# Tuning a minibinder against a bacterial SH3 domain-containing protein

The target was an SH3 domain-containing protein from Betaproteobacteria.

Target sequence: MKSRVFNFCHWLVPVATALSVTSGAAHADFRQTSADATIAFEGPSAKATRQYLYSRGTPVEVVVQIEGWLKVRDAMGALSWVEKKALTDRTNVQIKSPTADALATPDAASAIVFRAESGVLLTLVTPQPPNAGAWAQVRHRDGQVGFVRMDALFGL

Starting minibinder: MKLLKSAGPVKFDEEETFSYATKDNFIIGIKIDKGFVFIIKDEDGERIAVLDDDDDSIEPVKLDDLDEETKKKVIEAVEEAKEEAEE

Computed backbone of the complex, before any changes:
Amino acid sequence: MKSRVFNFCHWLVPVATALSVTSGAAHADFRQTSADATIAFEGPSAKATRQYLYSRGTPVEVVVQIEGWLKVRDAMGALSWVEKKALTDRTNVQIKSPTADALATPDAASAIVFRAESGVLLTLVTPQPPNAGAWAQVRHRDGQVGFVRMDALFGL
Amino acid sequence: MKLLKSAGPVKFDEEETFSYATKDNFIIGIKIDKGFVFIIKDEDGERIAVLDDDDDSIEPVKLDDLDEETKKKVIEAVEEAKEEAEE
Repeated sequence: MKSRVFNFCHWLVPVATALSVTSGAAHADFRQTSADATIAFEGPSAKATRQYLYSRGTPVEVVVQIEGWLKVRDAMGALSWVEKKALTDRTNVQIKSPTADALATPDAASAIVFRAESGVLLTLVTPQPPNAGAWAQVRHRDGQVGFVRMDALFGL
Repeated sequence: MKLLKSAGPVKFDEEETFSYATKDNFIIGIKIDKGFVFIIKDEDGERIAVLDDDDDSIEPVKLDDLDEETKKKVIEAVEEAKEEAEE
């Protein structure tokens, strides 16, 4: 019907279409759920099949962005759609390994402060520089603080 | 030494009651006529919220505000989830 209208943008569109969020820093775009419970859907519609329920503060990686909706990946690698308004700035990380130890210092020989199973949410206390070592300092909601291996964490 | 546990993400079941629980952290979803009742426990305490299928909002409610059939289902689901978590 109106095929002529789309022609005037053809020489600029490829760059805009390739706007996958690419920066020189190679960091993933992490956010977290803000409500007590957040529904994730099979597609970017409130009428789509509901797939998951996430508790408050669950970090997710944004992989696709459209108006009002985000396709996200969770700590277990599952993909789903959430409303953009359901997410806020990431302050948590999540244990993705079967278990993880939080140590008193960033040293594998130091004492264990607590252990956590997969799925446990922790507040990131001190962001580590990408090249500073393999440890992140985290706090559990019960007040305990420790250092956890970065490779056990989702949301960094 | 303390082992921390999590409710984790819960797979949604549109047709049935579903739950994921530890005794200290849980999310339970109970199917009702026009949506779901969620029971959520985390560091902020235990709360009940209702999902209305018509607008997909999740709004907090008090246990006493639920009809008696739903209230009974909530009490039973919480008891069952806590028993499973104590294994």

All structures and changes in binding described here were computed, and none was measured in an experiment.

## 1. S6→I

Binder residue S6, in the long N-terminal loop, lay against the target's G119 and V120 and hydrogen-bonded to the G119 backbone. With isoleucine in its place, predicted affinity was about the same, and the starting design remained the reference, the best design so far and the base for the next variant.

I6 lost the hydrogen bond but added contact with target L121. The extra hydrophobic packing may have roughly paid for the missing hydroxyl.

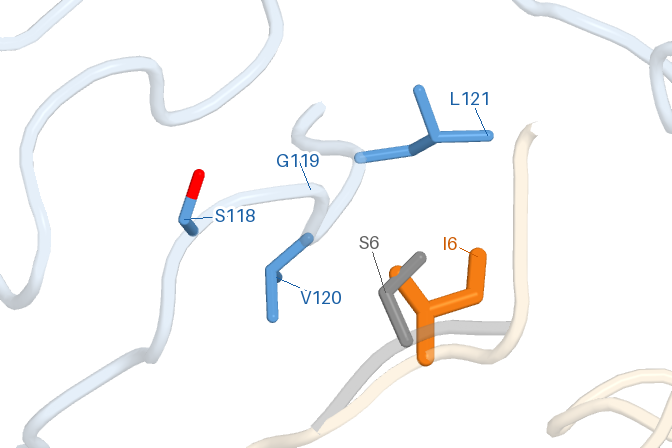
S6→I, with the old side chain in gray, the new one in orange and target residues S118, G119, V120 and L121 in blue. The close-ups each come from a single predicted structure, whose polar contacts are dashed; the discussion ignores those that don't recur across predictions.

## 2. E14→F

Farther along the loop, binder E14 rested against target R50, forming a salt bridge with its side chain and a hydrogen bond with its backbone. Substituting phenylalanine lowered predicted affinity, so the glutamate stayed.

The variant could not be placed reliably on the target. An aromatic ring can stack against arginine, but it supplies neither a negative charge nor glutamate's hydrogen bonding, which probably mattered more here.

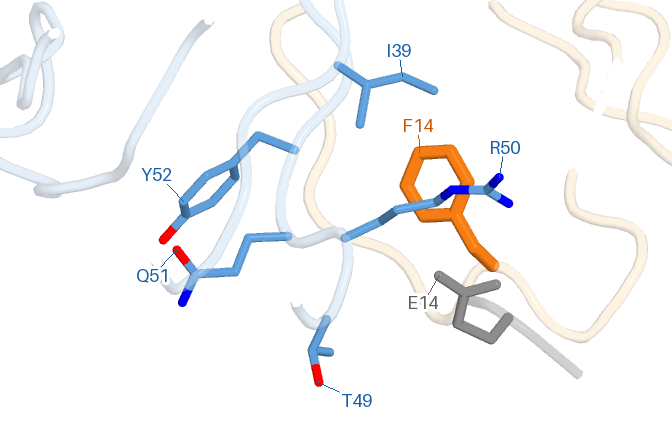
E14→F beside target residues I39, T49, R50, Q51 and Y52.

## 3. K2→E + E14→F

This variant again replaced E14, the partner of target R50, and also reversed the charge of binder K2. That lysine had a salt bridge to target D142 and a backbone hydrogen bond to R115. Predicted affinity fell, and neither substitution was kept.

The modelled complex was too uncertain to read. A glutamate near D142 might be repelled, but E14→F had already caused a fall alone, so the effect of K2→E remained unclear.

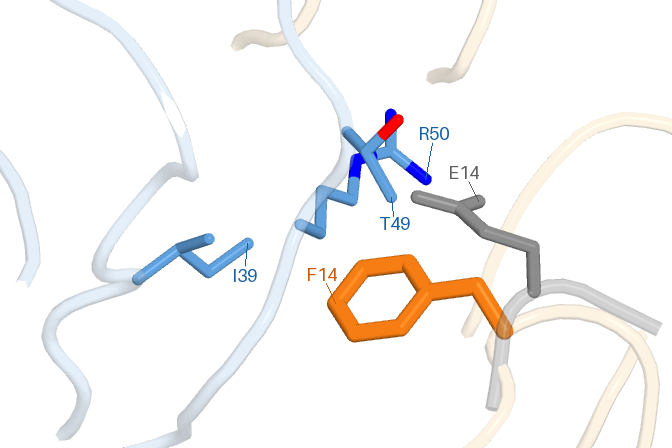
The E14→F substitution with target residues I39, T49 and R50.

## 4. E14→W + D53→E

Binder residues E14 and D53 reached target R50 from different loops, each forming a salt bridge. The first became tryptophan and the second glutamate. Together they reduced predicted affinity, leaving the reference unchanged.

No dependable binding arrangement emerged. Losing the charge at position 14 was again a plausible cause, although the longer acid at position 53 could also have fitted poorly.

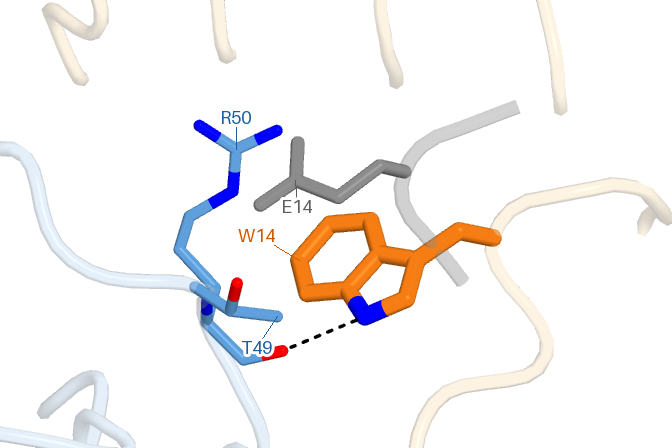
E14→W next to target residues T49 and R50.

## 5. F12→I

The binder's loop residue F12 nestled against target R50, Q51 and Y52, with its backbone hydrogen-bonded to that of Q51. When it became isoleucine, predicted affinity dropped, and phenylalanine was retained.

The new contacts could not be established. Isoleucine is hydrophobic too, but it is shorter and branches near the backbone, so this site may depend on the reach and flat face of a ring.

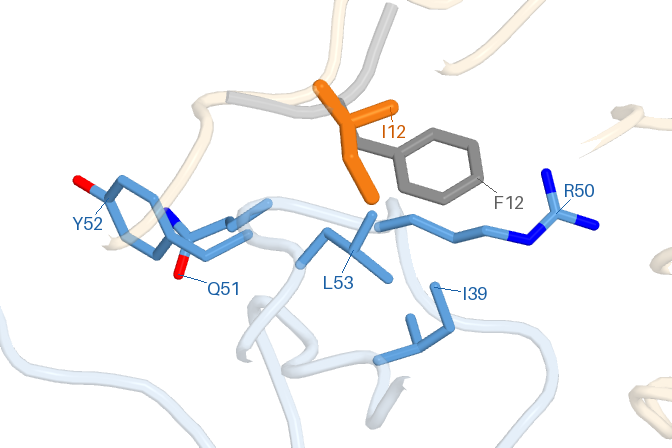
F12→I among target residues I39, R50, Q51, Y52 and L53.

## 6. N25→Q

N25, on the binder's second strand, had no consistent contact with the target. Glutamine preserved its amide and lengthened it by a methylene group. Predicted affinity declined, and the substitution was discarded.

The binder's position on the target became uncertain, and the contacts offered no explanation.

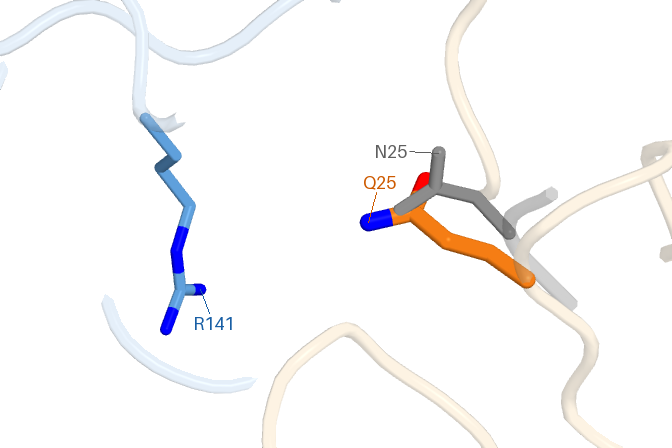
N25→Q shown with target residue R141.

## 7. A7→P

A7, in the binder's N-terminal loop, also lacked a consistent target contact. Replacing it with proline raised predicted affinity, and this variant became the reference.

P7 made no lasting contact either, but binder F18, on the first strand, now met target L53. Proline restricts backbone rotation, so it may have helped by holding the loop in a shape suited to the target.

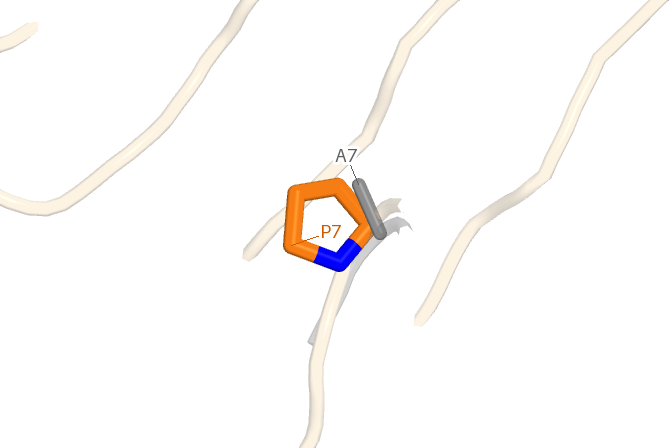
A7→P in the binder, with no target residue near enough to be drawn.

## 8. F12→W

In the new reference, binder F12 touched target I39 as well as R50, Q51 and Y52. Enlarging it to tryptophan brought predicted affinity down, so F12 stayed.

W12 preserved those contacts and the backbone bond to Q51, and also reached target L53. However, binder F38 lost contact with target I39, and binder L51 with target R50. The larger ring seemed to gain surface at its neighbors' expense.

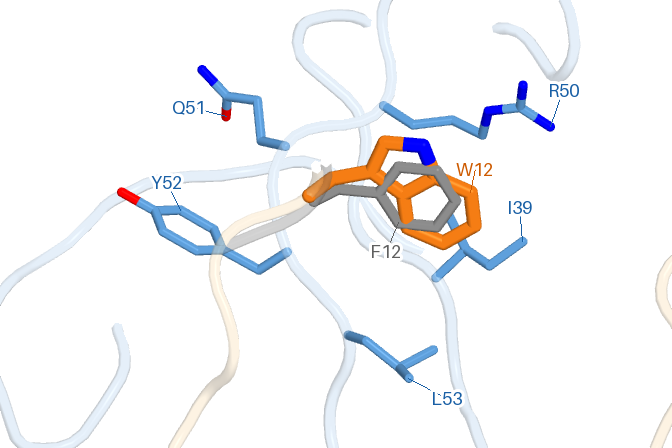
F12→W with target residues I39 and R50 through L53.

## 9. E14→F

Phenylalanine was tried at binder position 14 again, now with P7 present. The glutamate it replaced still had its salt bridge and hydrogen bond to target R50. Predicted affinity fell sharply, and the reference held.

Once more, the complex had no trustworthy geometry. A fall in both backgrounds strengthened the inference that R50 favors an acidic partner here over an aromatic one.

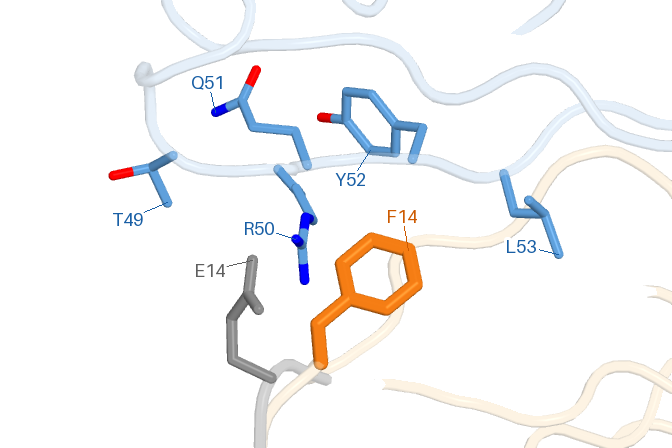
E14→F alongside target residues T49 through L53.

## 10. L4→N + S6→N

Binder L4 sat against a largely hydrophobic target patch of F114, A116, V120 and H140, with backbone hydrogen bonds to R115 and E117. Binder S6 lay beside target G119 and V120. Both became asparagine. Predicted affinity rose, and the pair joined P7 in the reference.

N4 only grazed target E117 and V120, while N6 contacted L121 and hydrogen-bonded to its backbone. The binder's N-terminus also shifted register, with L3 taking over the patch that L4 had occupied. M1 replaced K2 as the backbone partner of target R115, and K2 traded its salt bridge with target D142 for one with E117.

The patch therefore still held a leucine, which probably explains why removing L4 was tolerated. Neither substitution was tested alone, so the gain belongs to the pair.

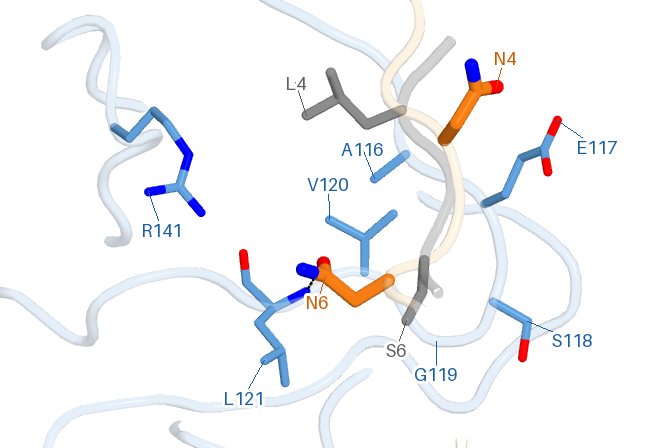
L4→N + S6→N with target residues A116 through L121 and R141.

## 11. F12→W

Tryptophan replaced binder F12 in the updated reference, where the phenylalanine lay against target I39, R50 and Q51. The result was a large fall in predicted affinity, and the variant was set aside.

W12 added contacts with target Y52 and L53, but binder M1 lost its backbone bond to target R115, and K2 its salt bridge to E117. Binder D42 also came close to the like-charged target D36. As before, accommodating the bigger ring appeared to disturb other parts of the interface.

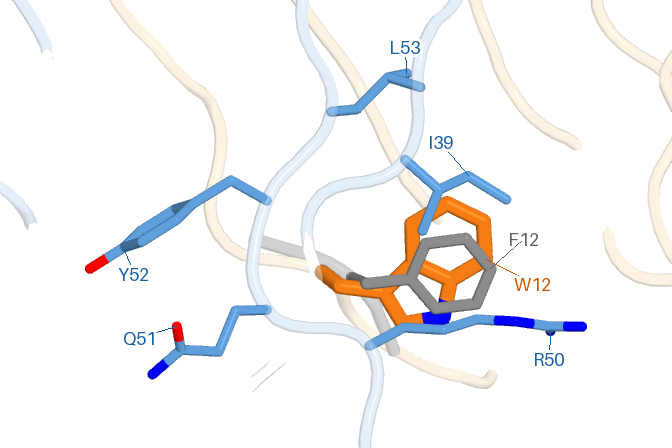
F12→W surrounded by target residues I39, R50, Q51, Y52 and L53.

## 12. F36→Y

F36, on the binder's third strand, only brushed target R50. Changing it to tyrosine added a hydroxyl to the ring. Predicted affinity dropped steeply, so phenylalanine was kept.

Y36 made the same light contact. Binder K11 gained contact with target Y52, while M1 and K2 lost their links to target R115 and E117. Those losses may have contributed, but the local contacts did not show why a hydroxyl should cost so much.

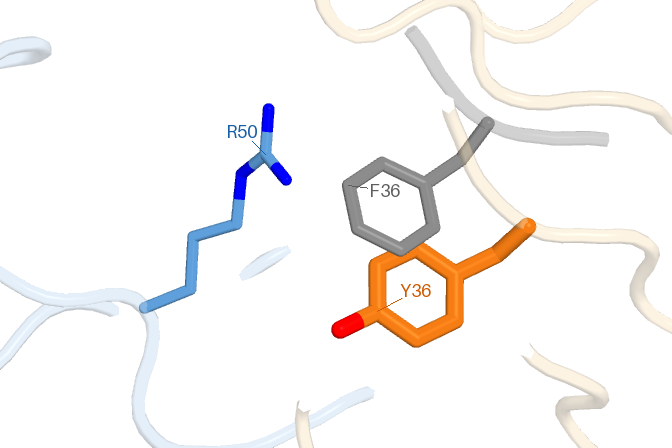
F36→Y near target residue R50.

## 13. L3→Y + F12→Q

Binder L3, which occupied the target patch of F114, A116, V120 and H140, became tyrosine. Binder F12, against target I39, R50 and Q51, became glutamine. Predicted affinity ended far below the reference, and neither substitution went forward.

Y3 stayed on the patch and added a hydrogen bond to target D142, while contacts shifted along binder positions 5 to 7. Q12 merely skimmed R50 and Q51, without the backbone bond to Q51. Losing the F12 ring was a likely contributor, given the earlier isoleucine result, but the effect of Y3 could not be separated.

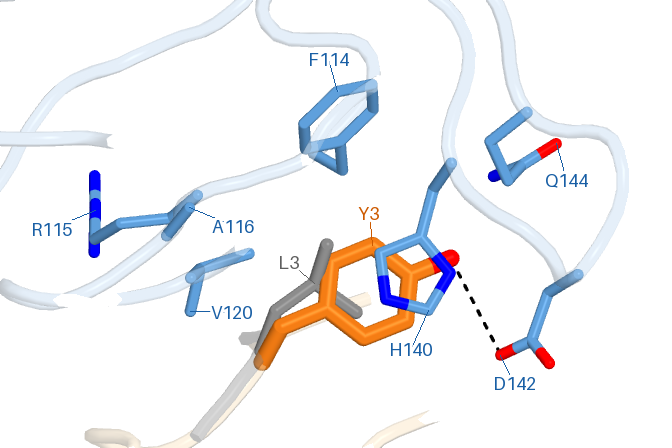
L3→Y with target residues including F114, A116, V120, H140 and D142.

## 14. A49→S

A49, on the binder's fourth strand, made no regular contact with the target. Serine at this position increased predicted affinity and was carried into the reference.

S49 lightly touched target D36. Elsewhere, binder N6 gained a hydrogen bond to target S55, and binder I40 settled against that same residue. A small polar side chain may suit the neighborhood of an aspartate, though the benefit could also have come indirectly, through the fit around S55.

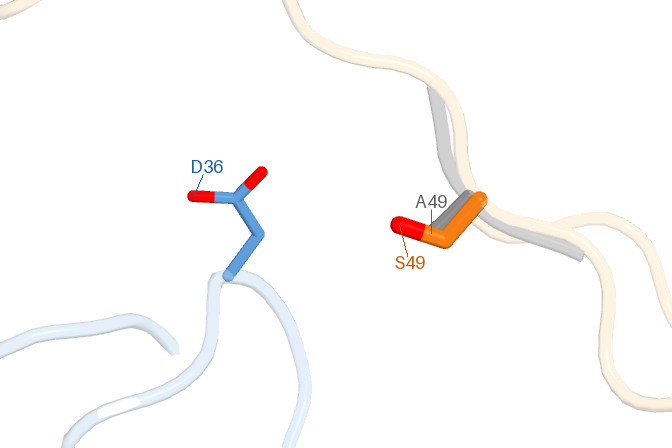
A49→S beside target residue D36.

## 15. K11→S + F12→N

Binder K11 made only glancing contact with target Q51 and Y52, while F12 lay against I39, R50 and Q51. They became serine and asparagine, respectively. Predicted affinity fell a long way, and the reference stood.

The prediction did not settle on a credible complex. A small polar residue probably could not replace the packing of F12, in line with the other variants at that position, although K11→S may have played a part.

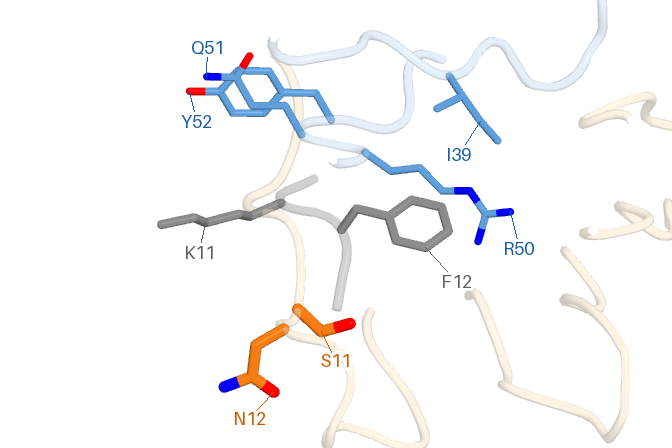
K11→S + F12→N laid onto the reference's pose, with target residues I39, R50, Q51 and Y52.

## 16. F38→Y + R47→F

F38, on the binder's third strand, contacted the hydrophobic target residues A37, I39 and L53. R47, on the fourth, formed a salt bridge with target D36 while sitting near the like-charged R56. Changing them to tyrosine and phenylalanine cut predicted affinity heavily, and both originals stayed.

The resulting placement was too doubtful to interpret. Putting a hydroxyl against a nonpolar surface could have been costly, as could removing the salt bridge, and this variant did not distinguish between them.

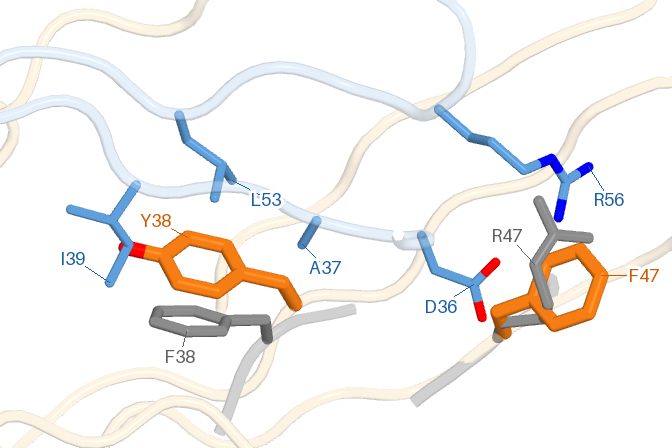
F38→Y + R47→F with target residues D36, A37, I39, L53 and R56.

## 17. K5→P

K5, in the binder's N-terminal loop, rested against target E117 and S118. With proline there, predicted affinity rose, and the variant became the reference.

P5 lay against target G119 instead. Binder L3 lost contact with target A116, and binder E43 lost a hydrogen bond to target H140, so the contacts alone did not explain the gain. As at position 7, proline may have stiffened the loop in a favorable shape.

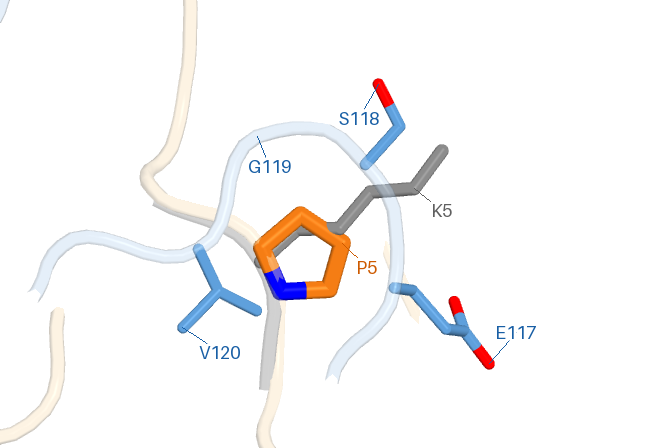
K5→P next to target residues E117, S118, G119 and V120.

## What this target wants from a binder

The best design was variant 17, carrying L4→N + K5→P + S6→N + A7→P + A49→S. Its predicted affinity was far above that of the starting design, and its interface was modelled with confidence.

Final sequence: MKLNPNPGPVKFDEEETFSYATKDNFIIGIKIDKGFVFIIKDEDGERISVLDDDDDSIEPVKLDDLDEETKKKVIEAVEEAKEEAEE

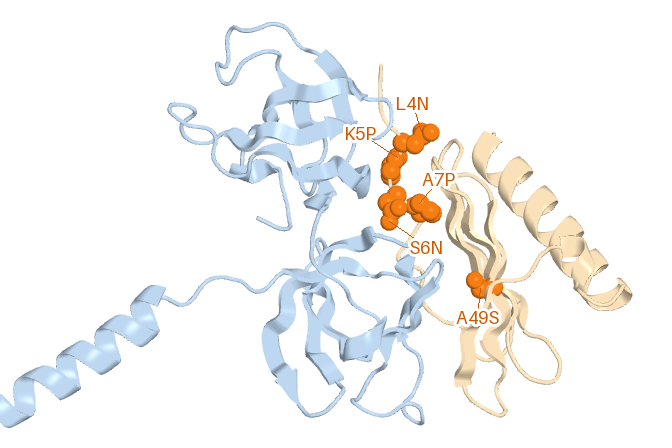
The whole final complex, with the target in pale blue, the binder in pale orange and the side chains that differ from the start as orange spheres.

The predictions favor an N-terminal loop that pairs its backbone with the target's strands. In the final design, binder M1, N6, V10 and F12 made backbone hydrogen bonds to target R115, G119, L53 and Q51, respectively. This loop did best with a leucine, here L3, against target F114, V120 and H140, and with prolines at positions 5 and 7. Asparagines at 4 and 6 were favored as a pair, with N6 ultimately hydrogen-bonding to target S55 and T58.

Around target I39 and R50 through L53, the predictions favor hydrophobic side chains of closely matched size. Phenylalanine at binder position 12 outperformed both isoleucine and tryptophan, and binder F18, I27, F36, F38, L51 and I58 completed that surface. Complementary charges surrounded it: binder E14 and D53 paired with target R50, binder D44 with R56 and R141, and binder R47 with D36. Serine was preferred to alanine at binder position 49.

The predictions argue against an aromatic residue at binder position 14, tyrosine at 36 and glutamine at 25. Polar replacements for F12, and the pair F38→Y + R47→F, also fared badly, though these substitutions were seen only in combination. Extra contacts from a larger side chain were no guarantee of higher predicted affinity, and every gain came with F12 and the acidic partners E14 and D53 left in place.